# Editing a nanobody against ribosomal protein bS16

A lysine on a helix of the target, met by tryptophans and an aspartate of the starting nanobody, distinguished the site examined here. The target was small ribosomal subunit protein bS16 from candidate-phyla bacteria. All structures and binding effects below came from computation, not measurement.

Target sequence: MVKIRLAKVGKKNRPAYRIVAINSQSKRNGRSLDILGHFDPFQKEAGRFAVDKERLNKWIENGAQLSKAVSDLLDGVYKFSPYHGSTKKT

Starting nanobody: QVQLQESGGGLVQPGSSLRLSCAASGFPFNKYAMAWVRQAPGKGPEWVSSINRNGNHKWYATSVKGRFSISRDNPSKTLYLQMNSLRPEDSAVYYCARDYLYGPSNSFEYRGQGTQVTVSS

The predicted pose of the binder on its target:
């Protein structure tokens, strides 16, 4: 089963994400089948979120399952909480 | 009832601009992503552009990127498509549709008769 989800990239205090198609049943090291876009919560405007909608929809037509995080990003309702071991960060 | 009325099409020369409008009623417009889909004679529907519910994310087919601009005005329940640098291959009936942003390509919901855009060489 293929899943469309966020894959963490970047380092310790500045997480960023790729939007990937990945085989959830693979025993491999989680190598993605396709890279569809990115989400960088610390960027603004055009650098914050992008996804290739045509390729995304082709994966979904072929049975890929969309994670809630990616669905919320598409809808513009995703809430990002910085991770420093708490939700106190503004 | 969900109603979508497209307008603004016409016959133009290559390189011209047109602005399409879609008047929406019968549903909470600001809760739905919207799309433009076009269909040329003898071809299946082709997705053109999408915009999410608050307008902060916009998507374009490769064939129109850089030439077309989608926008919406939620208070007036109106969707727009600004089409610049029109080419003969842009000729089609243009439909506005509700877009769920994910799912099969047949997940677009359109209810209008569309508006004809014809670009003659």
């Amino acid at each position: 089963m293929v899943k469309i989800r966020l894959a963490k990239v970047g380092k310790k205090n500045r997480p960023a994400y790729r939007i990937v198609a990945i085989n959830s049943q693979s025993k491999r090291n989680g190598r993605s089948l396709d890279i569809l876009g990115h989400f960088d919560p610390f960027q603004k405007e055009a650098g914050r979120f992008a996804v290739d909608k045509e390729r995304l929809n082709k994966w979904i037509e072929n049975g890929a399952q969309l994670s809630k995080a990616v669905s919320d990003l598409l809808d513009g309702v995703y809430k990002f909480s910085p991770y420093h071991g708490s939700t106190k960060k503004t | 009832q969900v109603q979508l009325q497209e307008s603004g099409g016409g016959l133009v020369q290559p390189g011209s601009s047109l602005r399409l409008s879609c008047a929406a009623s019968g549903f909470p417009f600001n809760k739905y992503a919207m799309a433009w889909v076009r269909q040329a004679p003898g071809k299946g529907p082709e997705w053109v552009s999408s915009i999410n519910r608050n307008g902060n994310h916009k998507w374009y087919a490769t064939s129109v990127k850089g030439r077309f601009s989608i926008s919406r005005d939620n208070p007036s329940k109106t969707l727009y498509l600004q089409m610049n640098s029109l080419r003969p291959e842009d000729s089609a009936v243009y439909y506005c549709a509700r877009d769920y942003l994910y799912g099969p390509s047949n997940s677009f919901e359109y209810r209008g008769q569309g508006t004809q855009v014809t670009v003659s060489s």

Residues were numbered sequentially along each chain, not by an antibody scheme. Each mutant was made from, and compared with, the current lead, initially the starting nanobody.

## 1. S50N and H57L

In CDR2, S50 grazed target K53 and H57 rested on target F49. In the model, S50N with H57L appeared to weaken binding. No reliable pose emerged, and neither edit could be blamed alone.

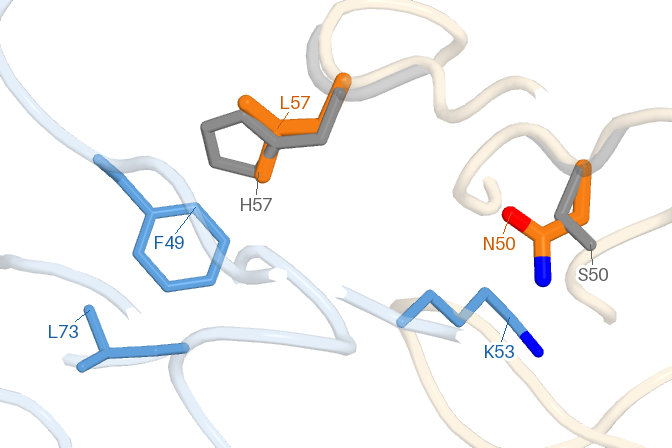
S50N and H57L overlaid on the earlier pose, with old side chains gray, new ones orange and target F49, K53 and L73 blue. Dashes in these pictures mark polar contacts in a single prediction; a bond that most other predictions lack is treated as absent in the text.

## 2. P104V

P104 in CDR3 lightly touched target I60 and E61. The predicted effect of P104V was a reduction in binding. The mutant could not be placed with confidence, so contacts offered no explanation.

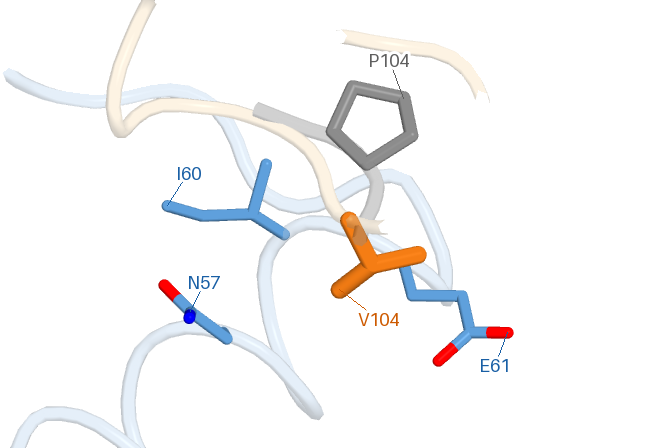
P104V near target N57, I60 and E61.

## 3. R53W and Y102L

R53 in CDR2 formed a salt bridge with target D75, while Y102 in CDR3 lay against target L66, S71 and L74. Together, the edits hurt predicted binding and left the pose uncertain. Losing the charge, the tyrosine ring or both may have been responsible.

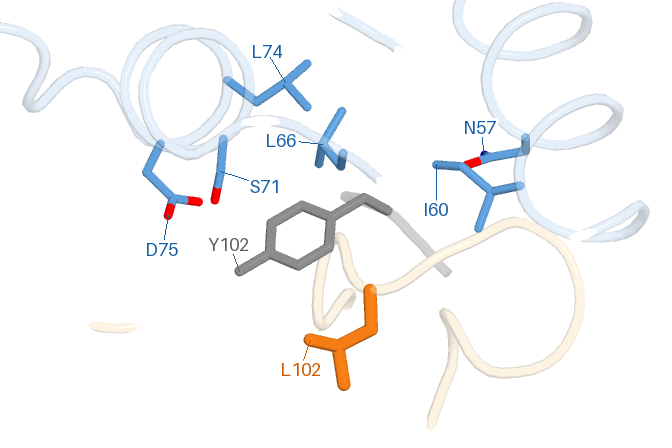
Y102L overlaid on the earlier pose, near target L66, S71 and L74.

## 4. Y102L

Here Y102L alone replaced the ring covering target L66, S71 and L74. This mutant was predicted to perform worse than the current lead. It had no dependable pose, perhaps because leucine, although hydrophobic, lacked the reach and flat face of tyrosine.

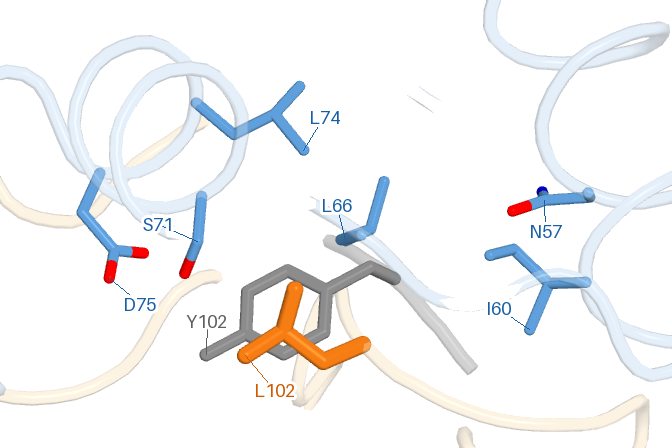
Y102L beside target L66, S71 and L74.

## 5. R53Y

Binder R53 paired with target D75. With R53Y in place, the modelled target was engaged less well than by the current lead. No clear pose resulted, and a neutral ring probably made a poor substitute for a positive charge beside aspartate.

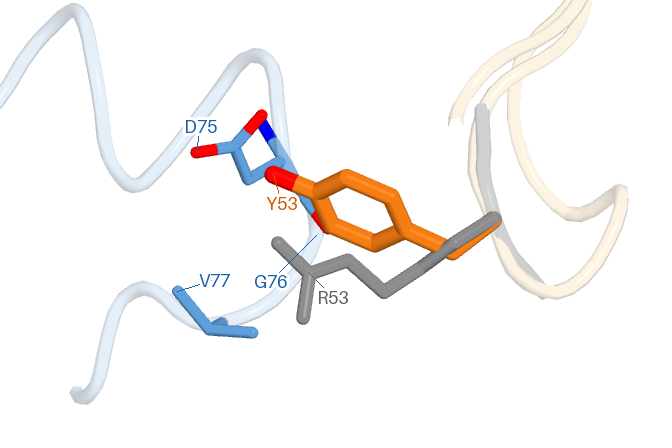
R53Y overlaid on the earlier pose, near target D75, G76 and V77.

## 6. S50H and W59Y

In CDR2, S50 brushed target K53, and W59 lay across target V51, K53 and L74. Predicted affinity after these edits stood below that of the current lead. The pose was unresolved, and either crowding by histidine or the smaller ring at 59 could have contributed.

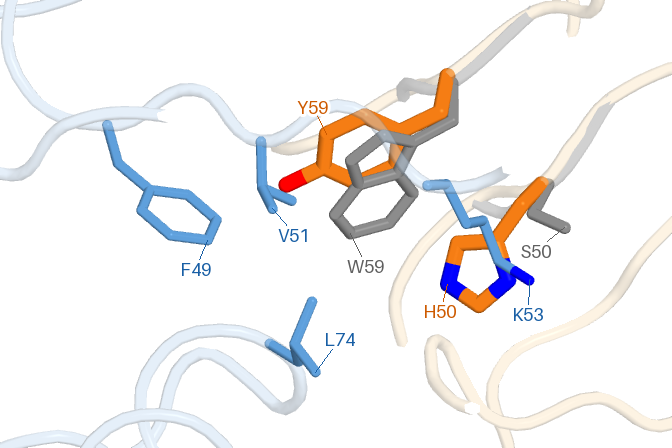
S50H and W59Y overlaid on the earlier pose, near target V51, K53 and L74.

## 7. W59L

This edit removed only the indole that contacted target V51, K53 and L74. In the model, W59L left the nanobody a poorer binder, without a settled pose. The nonpolar side chains and the lysine's hydrocarbon stem likely needed a broad ring, which would also fit mutant 6.

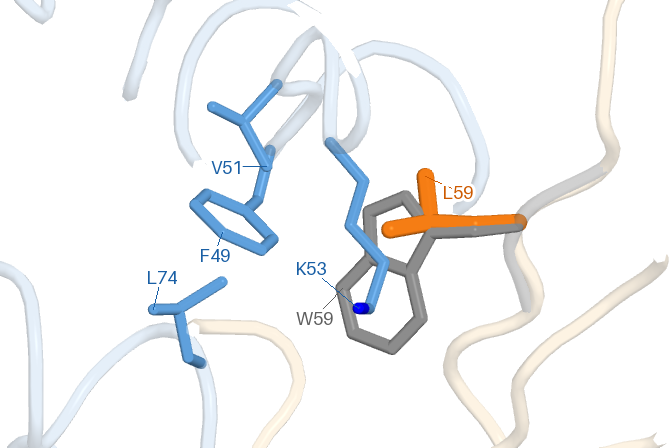
W59L overlaid on the earlier pose, near target V51, K53 and L74.

## 8. R53K and N54L

Binder R53 bridged to target D75, and its CDR2 neighbour N54 scarcely reached target G76. The computed effect of the pair was an improvement in binding, and both edits were carried forward.

Binder K53 kept the salt bridge and also packed against D75, L54 settled on G76, and binder N106 gained contact with target I60 and E61. Closer packing with the charge preserved was a plausible cause, though neither edit was tested alone.

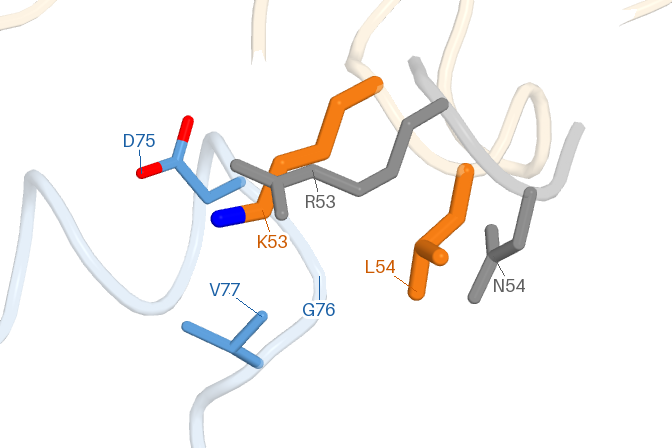
R53K and N54L beside target D75, G76 and V77.

## 9. Y32I and H57N

Y32 in CDR1 had no persistent target contact, whereas binder H57 leaned on target F49. These edits helped predicted binding, and the mutant became the current lead.

Binder N57 still touched F49 and added hydrogen bonds to the backbone of target L73 and L74, while I32 made no steady contact. Elsewhere, binder L101 exchanged target L74 for E61, and binder K53 lost its salt bridge. A small amide may have suited the exposed backbone, but a contribution from Y32I could not be excluded.

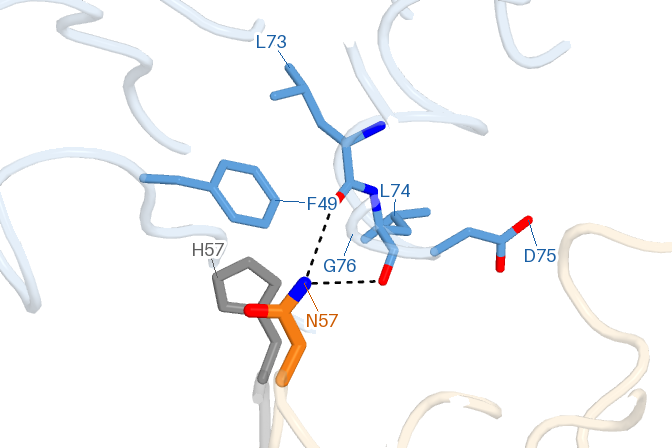
H57N beside target F49, L73 and L74.

## 10. N52L and N57R

In CDR2, N52 hydrogen-bonded to the backbone of target L74 and D75, and binder N57 to that of L73 and L74. The mutant was predicted to perform far worse than the current lead and had no credible pose. Leucine's side chain cannot form such bonds and arginine was perhaps too long, so either edit could have disrupted the network.

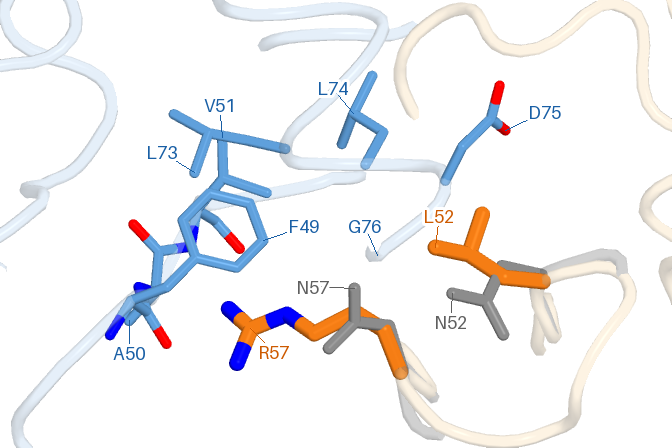
N52L and N57R overlaid on the earlier pose, near target L73, L74 and D75.

## 11. N52S and L54N

Binder N52 held the backbone of target L74 and D75, while L54 now only skimmed target D75, G76 and V77. With both edits in place, modelled engagement was far poorer.

S52 touched D75 but lost the backbone bonds, and binder L101 left target E61. The restored N54 hydrogen-bonded to the G76 backbone without compensating. Serine was probably too short, although removing the leucine may also have mattered.

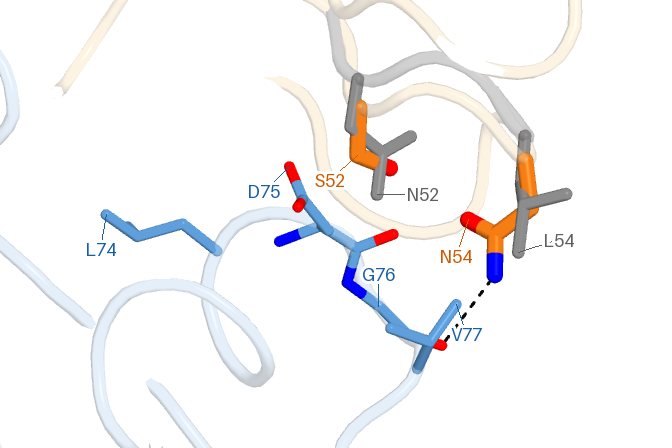
N52S and L54N beside target L74, D75 and G76.

## 12. L101G and S107A

In CDR3, L101 lay against target N57, I60 and E61, and S107 had no regular contact. Expected affinity after the edits fell far below that of the current lead, with no trustworthy pose. Glycine plausibly removed packing and loosened the loop, though its effect was not separated from that of S107A.

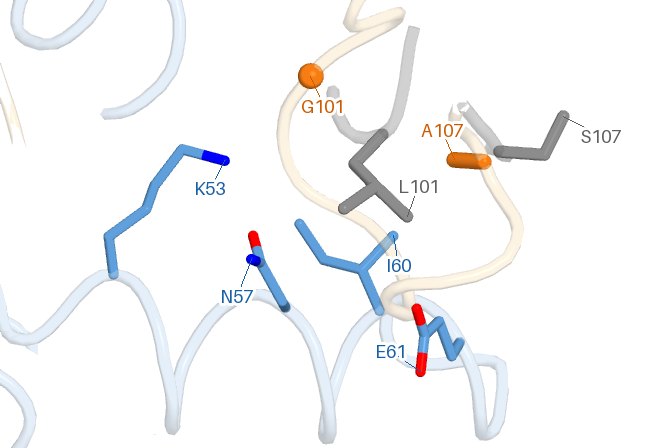
L101G and S107A overlaid on the earlier pose, near target N57, I60 and E61.

## 13. N56M and L101V

N56 in CDR2 grazed target D75 and G76, while binder L101 contacted target N57, I60 and E61. In the model, this pair appeared to weaken binding greatly, and the pose was undetermined. Valine, like glycine, may have fallen short of the helix, but N56M could have shared the blame.

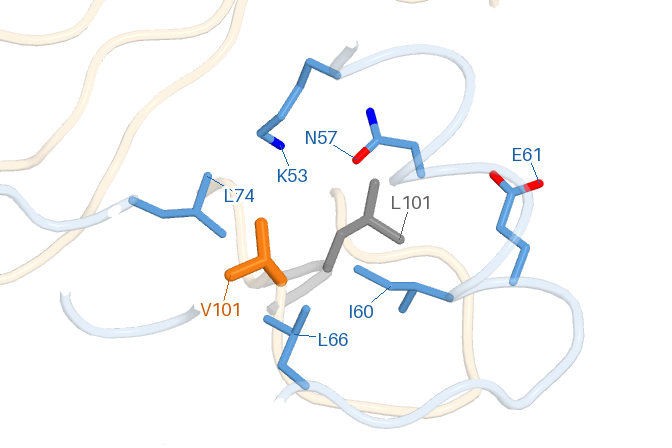
L101V near target N57, I60 and E61.

## 14. N52D and K53R

Binder N52 bonded to the backbone of target L74 and D75, and binder K53 rested against D75. The predicted effect of the edits was a large reduction in binding.

The pose shifted, leaving D52 in marginal contact with L74 and binder N57 without its backbone bonds, although R53 reached target V77 and the G76 backbone. Aspartate lacks asparagine's hydrogen-bond donor and may have been repelled by D75, making N52D the likelier, though unproven, cause.

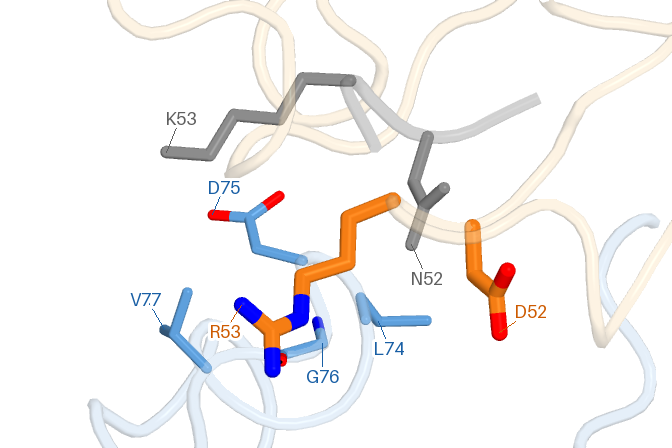
N52D and K53R beside target L74, D75, G76 and V77.

## 15. P104V

The edit from mutant 2 was repeated in the current lead, where P104 had no lasting target contact. This time P104V helped predicted binding and was retained.

V104 made no steady contact either, but binder Y100 now packed against target L66 and L74 and hydrogen-bonded to the L74 backbone. Some contacts lapsed, including binder N57 with target F49 and binder L101 with target N57. Replacing proline may have let CDR3 rearrange, with a benefit that depended on the intervening edits.

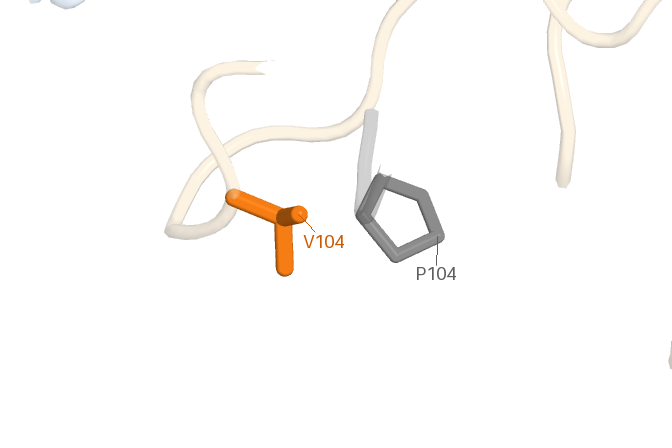
P104V, with no target residue close enough to be drawn.

## 16. S105D

S105 in CDR3 had no stable target contact in the current lead. The S105D mutant was predicted to perform far worse. D105 also made no steady contact, but binder Y100 lost its hold on target L66 and L74, and gains elsewhere did not compensate. The aspartate probably acted indirectly, by altering the loop's shape.

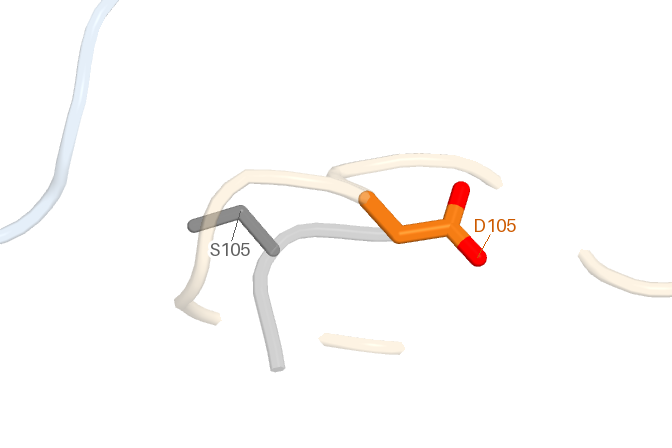
S105D with the old binder overlaid on the new pose and no target residue close enough to be drawn.

## 17. K53Y

In the current lead, binder K53 touched target D75 and again formed a salt bridge with it. Computed affinity after K53Y stood far below the lead's.

Tyrosine kept the packing but not the ion pair. The pose moved, and binder N52 and Y100 lost their bonds to the target L74 backbone. Together with mutant 5, this suggested that a flexible cation fitted here better than a bulky ring.

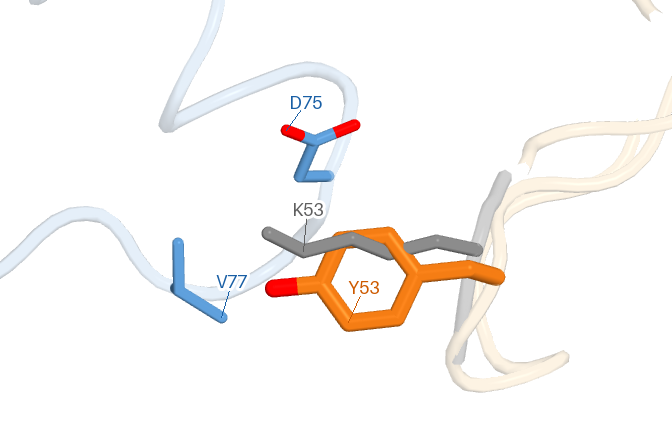
K53Y beside target D75 and V77.

## The final design and the target's preferences

Mutant 15 was the best design overall. It carried Y32I, R53K, N54L, H57N and P104V, had a confidently modelled interface, and was predicted to bind far better than the starting nanobody.

Final sequence: QVQLQESGGGLVQPGSSLRLSCAASGFPFNKIAMAWVRQAPGKGPEWVSSINKLGNNKWYATSVKGRFSISRDNPSKTLYLQMNSLRPEDSAVYYCARDYLYGVSNSFEYRGQGTQVTVSS

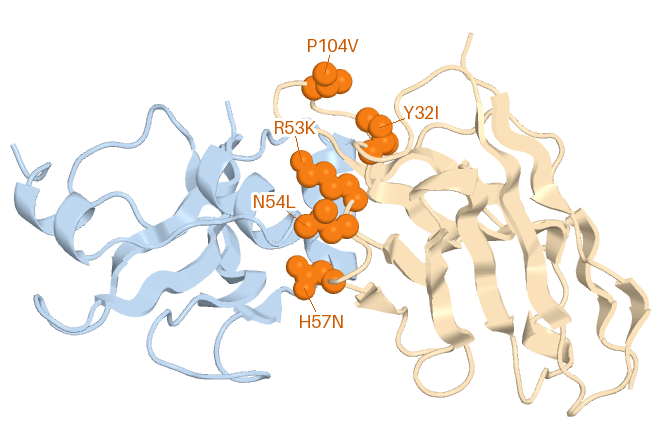
The whole final complex, with the target pale blue, the binder pale orange and side chains that differ from the start as orange spheres.

The predictions favored asparagines at binder positions 52 and 57, bonded to the target backbone from L73 to D75, and lysine at 53 opposite target D75. Around target K53, the final design kept framework W47 and W59 for packing and D99 for a salt bridge, though only W59 was varied. In CDR3, tyrosines carried much of the interface, with Y100 on target L66 and L74 and Y102 on target S67, K68 and S71. Valine at 104 was favored only after the other retained edits.

The predictions disfavored aromatic residues at binder position 53, leucine in place of W59 or Y102, and aspartate at 105. They also argued against replacing N52 or shortening L101, although that evidence came only from paired edits.